Replacements in a nanobody designed against a Gordonia DUF1330 protein

The target is a DUF1330 domain-containing protein from Gordonia sp.

Target sequence: MELCCLIWATQGNAEGATEYEDEVLALLPDYGGEVVARAIGPGLDDMPHETQFLRLPDQQSLDAYLGDPRRLELNDQREELIERTIVYPVRVTGHR

Starting nanobody, numbered sequentially along the chain: EVQLVESGGGLVQAGGSLRLSCVASGIYIWAQNFAWYRQPPGNERDWVATIGRRGTDYADSVKGRFTVSRDNAKNTLYLQMNSLEPEDTATYYCWDPDIDIWGQGTLVTVSS

In silico complex, binder last:
């Protein structure tokens, strides 16, 4: 399954949000997941700071990833650093 | 397209229970904040409950009687309504404030 994640950092916290995302994305391989692509931008004019394309084997793997204690331990940091997240299903295609 | 669709409304006697469902499509619910609102006949929409990462919160008028929950595998939000009163009669809506999307609503009628 393939996901698009749009992520907005709280004001003044773009670097901290990126560091938080580094940490949680590093857990994906333990669940057979991968970061297909990750774009980090300036977050101007209501645009997200990050756009991520993720791949996981199935819904069960996603649920296990979301319930990982290492992610749950970071919830307070996420609350401070992340303003908003949107996640929706996509089909990732190649570019030349 | 992103959609929220409520269901489970109907006619119930005072003291009874109902569970409302809100099915999301085109978006995953596990990353979002959601709210339940209700609109009594001839009145404005009133906040009922919120569910998000930080947990749940309830309007005083429903505290202890209503419970919100989510099922990420079914991409569905729930509102469990117990000890219903005639004053709970309304059209109930789920709302995603992050993208400003409302469901079409489900009617709950509580008779005495």
């Amino acid at each position: 399954m393939e996901l698009c994640c749009l992520i907005w950092a709280t004001q003044g916290n773009a670097e901290g949000a990126t560091e938080y995302e580094d940490e949680v994305l590093a857990l994906l391989p333990d669940y057979g997941g991968e970061v297909v692509a990750r774009a980090i931008g300036p977050g101007l004019d209501d645009m997200p700071h990050e756009t991520q394309f993720l791949r996981l084997p199935d819904q069960q793997s996603l649920d296990a990833y979301l319930g990982d204690p290492r992610r749950l331990e970071l919830n307070d940091q996420r609350e401070e650093l992340i303003e908003r997240t949107i996640v929706y299903p996509v089909r990732v295609t190649g570019h030349r | 397209e992103v959609q929220l669709v409520e269901s489970g409304g109907g006619l119930v006697q005072a003291g009874g229970s109902l569970r409302l469902s809100c099915v999301a499509s085109g978006i995953y619910i596990w990353a979002q904040n959601f709210a339940w609102y209700r609109q009594p006949p001839g009145n404005e929409r009133d906040w009922v409950a919120t569910i998000g990462r930080r947990g749940t919160d309830y309007a005083d008028s429903v505290k202890g009687r209503f419970t919100v929950s989510r099922d990420n595998a079914k991409n569905t939000l729930y509102l469990q309504m117990n000890s219903l009163e005639p004053e709970d009669t309304a059209t109930y809506y789920c709302w995603d404030p992050d993208i400003d999307i409302w469901g079409q609503g489900t009617l709950v009628t509580v008779s005495s």

Every structure and binding outcome described here is a computational prediction, not a measurement.

If the binder is given Y28D+R54F+I99V, it is predicted to bind worse than the baseline, the best design so far and the parent of each mutant. In the starting design, Y28 in CDR1 lies against target M1, L3, V87, Y88 and P89 and forms a main-chain hydrogen bond with V87. Binder R54 in CDR2 makes a salt bridge with target E79, and I99 in CDR3 rests on target I86. The mutant has no reliable pose, so the three effects cannot be separated.

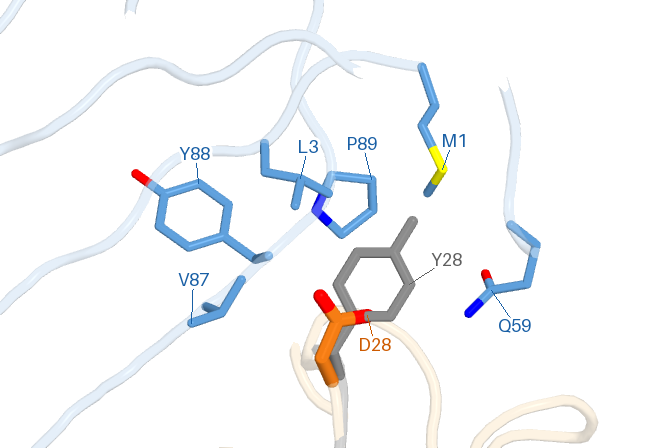
Y28D overlaid on the baseline pose near target L3, V87 and P89, with the old side chain gray, the new one orange and target residues blue. Here and below, any dashes link polar atoms that lie close in one sampled model; the text counts only contacts that most of the models share.

The Y28W+R53K+R54D mutant is predicted to bind less tightly than the baseline. Binder R53 lies against target R78, a pairing of like charges that lysine would preserve, while D54 would bring an acid toward target E79. Repulsion or the bulkier ring at 28 could contribute, but the pose is too uncertain to tell.

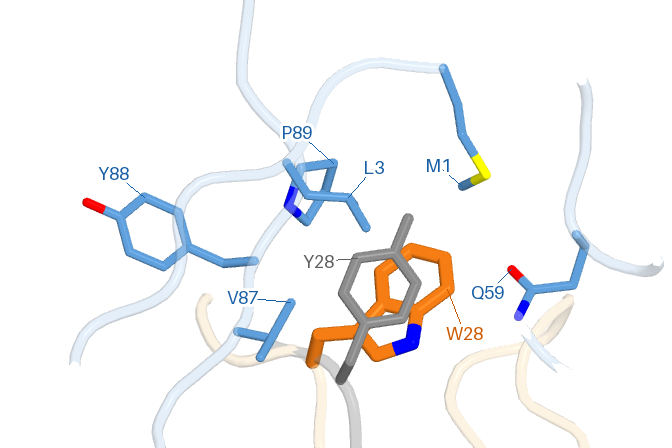
Y28W beside target M1, L3, V87 and P89.

The Y28E+D57E+D100N mutant is expected to bind less strongly, and its placement is unresolved. Binder D57 and D100 have no persistent target contact, so suspicion falls on putting a charge into the largely nonpolar surroundings of Y28.

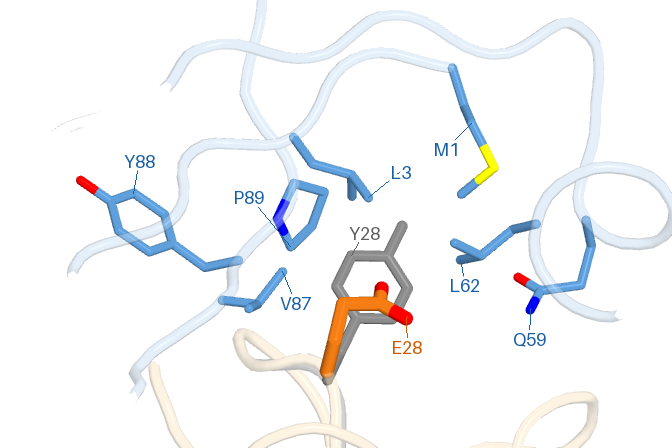
Y28E beside target L3, L62, V87 and P89.

The modelled effect of Y28F+Q32D+R53K is reduced binding. Phenylalanine removes only the tyrosine hydroxyl, and binder Q32 merely grazes target T85, I86 and V87. Even so, no dependable pose emerges, and the old contacts do not identify the cause.

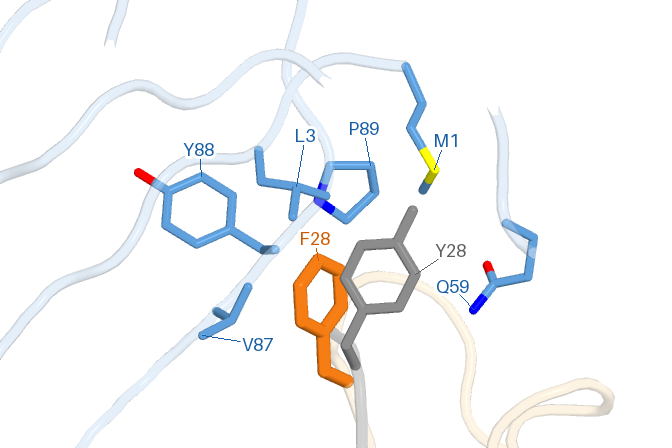
Y28F overlaid on the baseline pose near target L3, V87 and Y88.

With R54A alone, the binder is computed to bind about as strongly as the baseline. The salt bridge to target E79 disappears, and alanine only brushes that residue. This exposed ion pair apparently contributes little. The starting design remains the baseline.

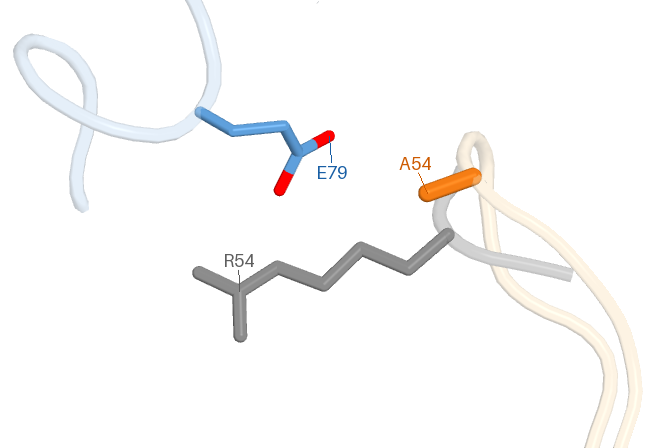
R54A opposite target E79.

The binding prediction for Y28T+D57K+D100N is a loss. The mutant removes the ring from target V87, Y88 and P89 and alters two binder charges that have no regular partner on the target. No trustworthy pose remains.

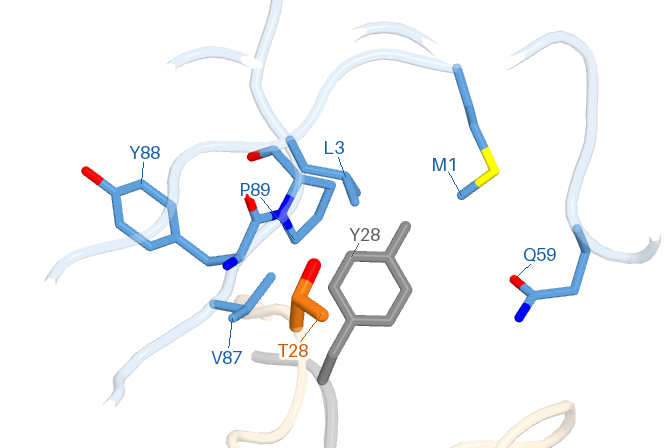
Y28T overlaid on the baseline pose near target V87, Y88 and P89.

Given Y28T by itself, the binder is predicted to bind worse. This single replacement is enough to leave the pose unresolved. Short, branched threonine presumably cannot make up for the tyrosine's packing in this design, which could also account for the preceding result.

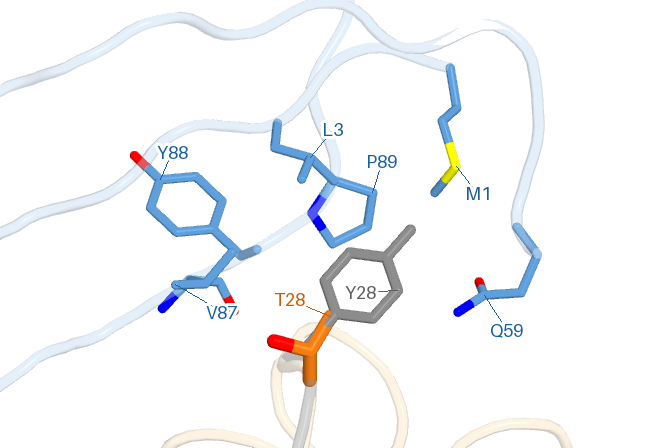
Y28T laid onto the baseline pose beside target M1, L3 and V87.

The Y28L+R54I+D98N mutant is expected to bind less tightly than the baseline. Besides losing the ring at 28 and the salt bridge at 54, it neutralizes binder D98 in CDR3, which rests against target R84 and hydrogen-bonds to it through the backbone. Without a credible pose, no one replacement can be blamed.

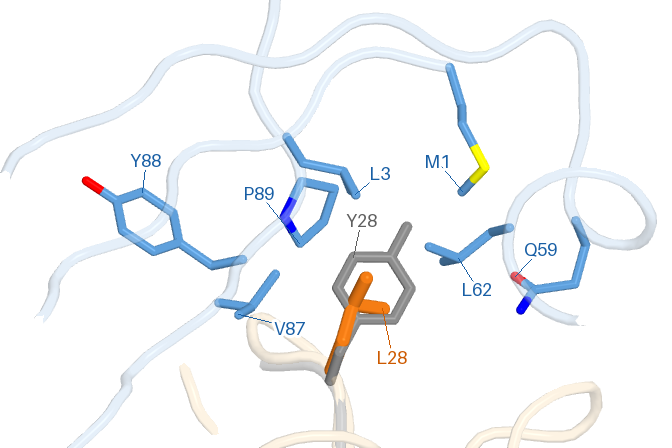
Y28L beside target L3, L62, V87 and P89.

The A31Q+R53W+I99V mutant is predicted to bind about as strongly as the baseline. Binder A31 sits against target T85 and V87, whereas Q31 only skims these and R71 and R78. W53 removes the like-charge pairing and lies on target R78 and E79, and V99 keeps the contact with I86. Gains and losses may cancel, and the baseline is unchanged.

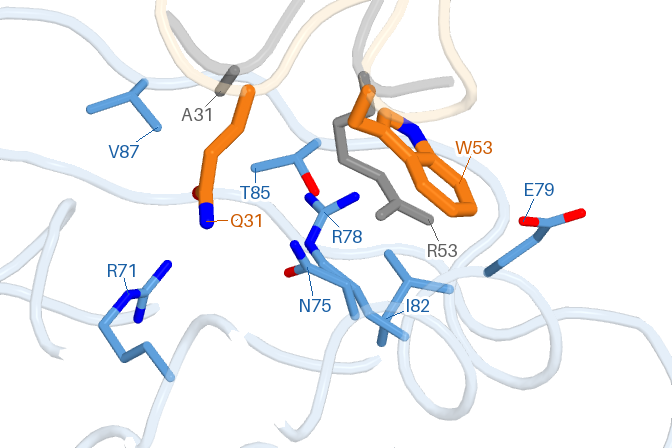
A31Q and R53W near target R78, E79, T85 and V87.

For Y28A+R53F+I99V, predicted binding is reduced and the binder has no settled placement. An aromatic at 53 and valine at 99 were tolerated in the preceding mutant, so cutting binder Y28 back to a methyl group is the likeliest cause.

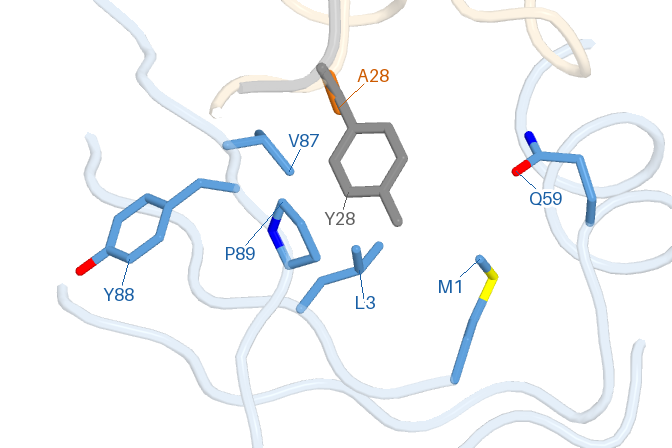
Y28A beside target M1, L3, V87 and P89.

With A31G+R53E+R54W, the binder is computed to bind far more strongly. E53 replaces the like-charge pairing with a salt bridge to target R78. W54 gives up the bridge to E79 but spreads its ring over the helical residues N75, R78 and E79. G31 touches target R78 and T85 only lightly, while neighboring binder W30, already on L66 and V87, now reaches R71 and R78. Binder D98 gains a salt bridge with R84, although the Y28 contact with M1 and the I99 contact with I86 are lost. Matched charge and broader packing plausibly explain the gain, but no replacement is isolated. This mutant becomes the baseline.

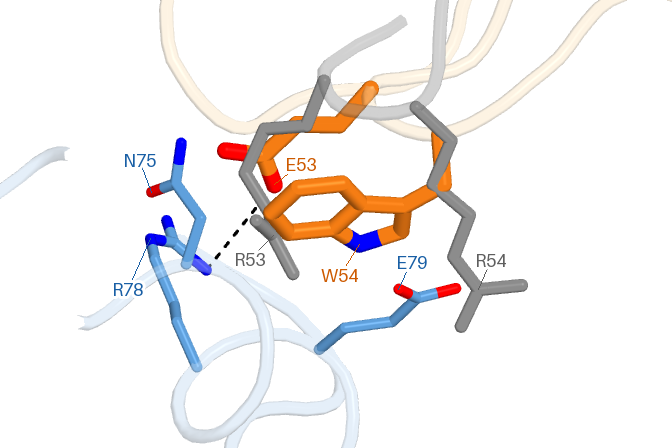
R53E and R54W with target N75, R78 and E79.

The prediction for I27V+Y28L+D57E is a large loss of binding. In the new baseline, binder I27 rests on target I86, and Y28 on L3, L62, V87, Y88 and P89. Both side chains shrink, whereas position 57 has no lasting contact to lose. The mutant cannot be placed with confidence.

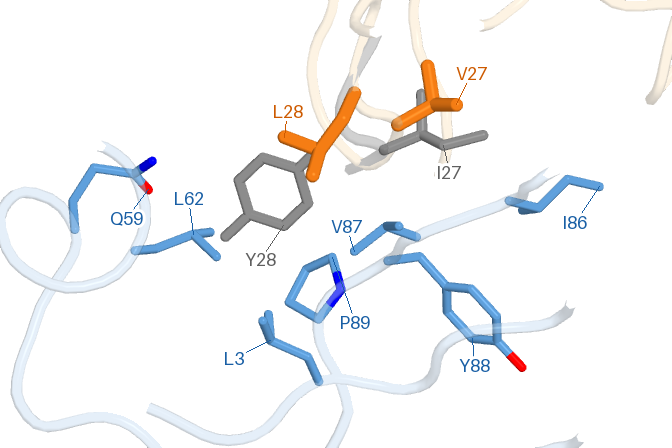
I27V and Y28L overlaid on the baseline pose near target I86, V87, Y88 and P89.

If the binder receives only Y28L, it is expected to bind far worse, again without a reliable pose. In this background leucine does not stand in for tyrosine, perhaps because the rest of the binder depends on the ring's broad contact to hold its position.

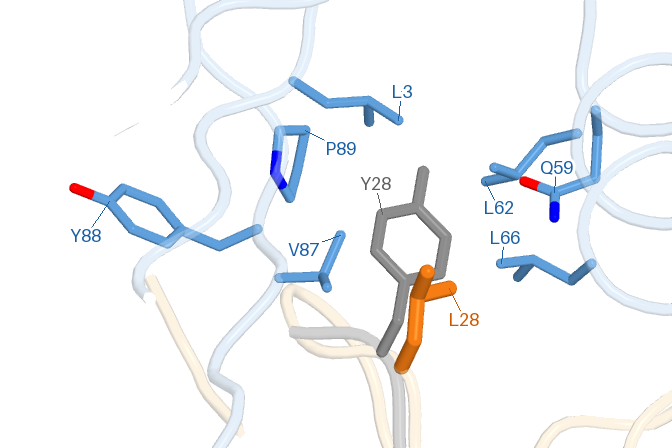
Y28L overlaid on the baseline pose near target L3, L62 and V87.

The I27L+G31I+D98Q mutant is predicted to bind far less tightly than the baseline. Isoleucine adds branched bulk where binder G31 approaches target R78 and T85, glutamine cannot keep the salt bridge to R84, and L27 reshapes the side chain facing I86. The uncertain pose leaves all three as candidates.

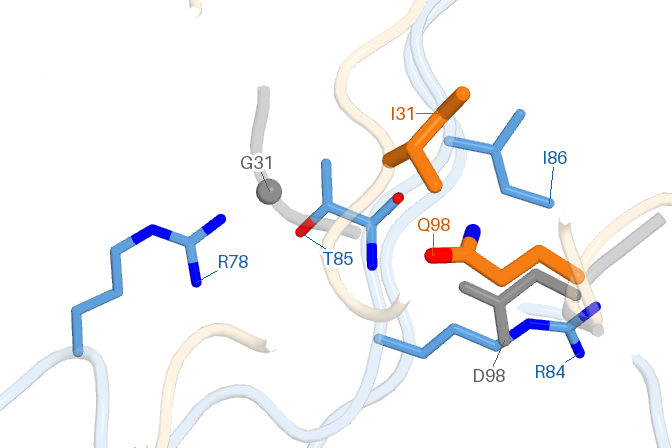
G31I and D98Q overlaid on the baseline pose near target R78, R84 and T85.

The P97I mutant is expected to bind more strongly. Neither residue at this CDR3 position makes sustained contact with the target. Nearby, binder I99 regains target I86, while D98 loses its salt bridge with R84. The benefit seems indirect, possibly because removing proline lets the loop settle differently. P97I is carried into the baseline.

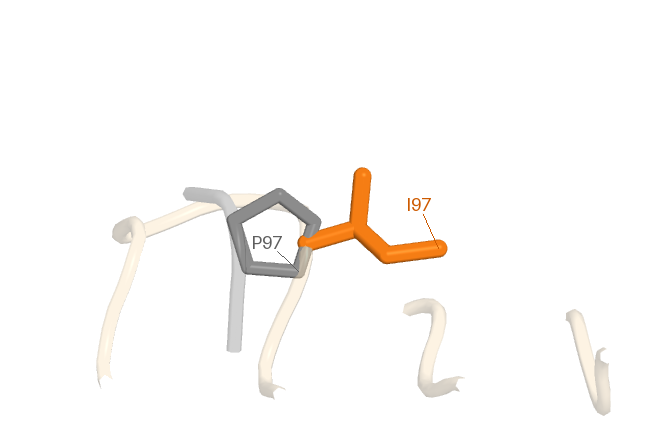
P97I, with no target residue near enough to be drawn.

The modelled effect of Y28N+W30V+G31H is a sharp fall in binding, with no convincing pose. Binder W30 spans target L66, R71, R78, T85 and V87, a reach that valine cannot match. The mutant also makes position 28 small and polar and enlarges position 31, so the loss cannot be assigned to W30V alone.

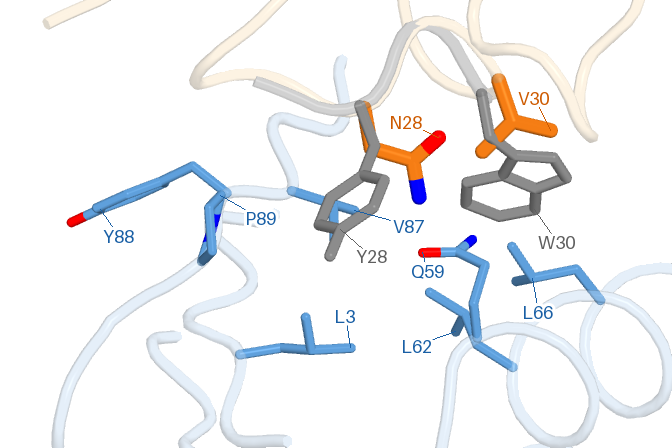
Y28N and W30V overlaid on the baseline pose near target L62, L66 and V87.

With I27V+Y28L+G55S, the binder is computed to bind more strongly than the baseline. L28 keeps the main-chain hydrogen bond and packing with target V87 but gives up the tyrosine's other contacts. V27 trades packing on I86 for glancing contact from I86 to P89, and S55 in CDR2 has no stable target partner. These contacts do not explain the gain. The same CDR1 pair fared far worse earlier alongside D57E, without P97I or G55S, so its effect appears to depend on the surrounding sequence. All three replacements enter the baseline.

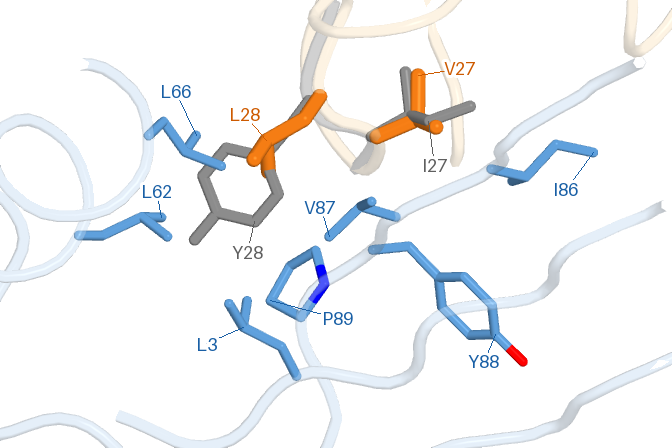
I27V and Y28L beside target I86, V87, Y88 and P89.

The binding prediction for G26Y+L28I+E53N is a large loss. Tyrosine adds bulk where binder G26 grazes target Y88 and P89, isoleucine branches next to the backbone that bonds to V87, and asparagine removes the salt bridge with R78. Any of these might contribute, and no dependable pose distinguishes them.

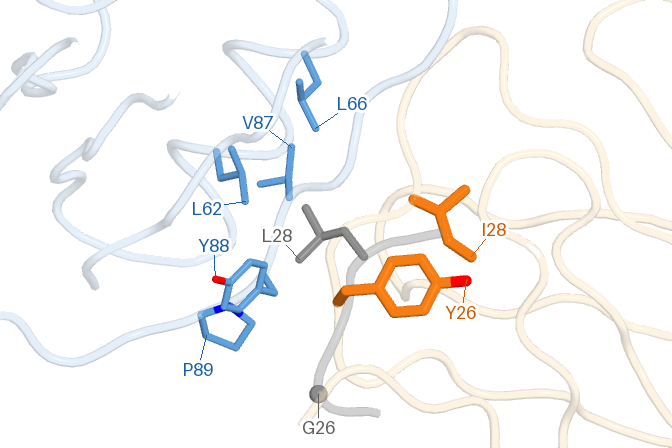
G26Y and L28I beside target V87, Y88 and P89.

The best design overall carries I27V+Y28L+A31G+R53E+R54W+G55S+P97I. It has a confidently modelled interface and is predicted to bind far better than the starting nanobody.

Final sequence: EVQLVESGGGLVQAGGSLRLSCVASGVLIWGQNFAWYRQPPGNERDWVATIGEWSTDYADSVKGRFTVSRDNAKNTLYLQMNSLEPEDTATYYCWDIDIDIWGQGTLVTVSS

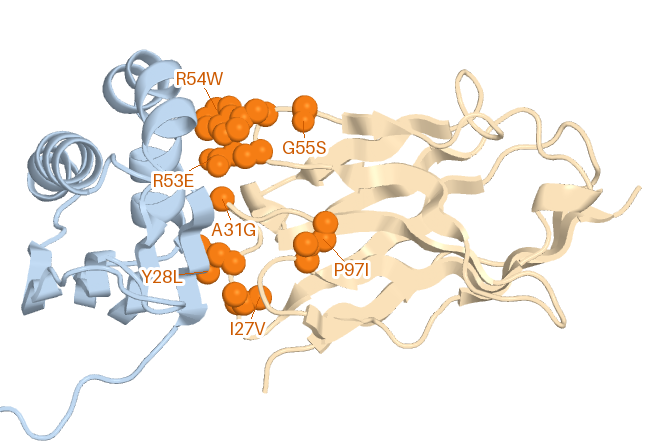
The final complex, with the target pale blue, the binder pale orange and side chains that differ from the start as orange spheres.

The predictions favor a binder that grips both the target strand from R84 to P89 and the adjacent helical surface. On the strand, binder position 28 supplies a main-chain hydrogen bond and nonpolar packing to V87, while D98 meets R84 and I99 covers I86. Tyrosine suits position 28 across backgrounds, whereas leucine is favored only in the company of V27, S55 and I97. Binder W30 links strand and helices, with glycine beside it at 31. On the helical side, the favored combination is an acid at 53 facing target R78 and a broad aromatic at 54 over N75, R78 and E79, where a salt bridge to E79 appears dispensable. Isoleucine is preferred to proline at 97. The predictions discourage small or polar residues at 28 and, less certainly because these changes came in groups, shrinking W30, adding bulk at 26, placing isoleucine or histidine at 31, and neutralizing E53 or D98.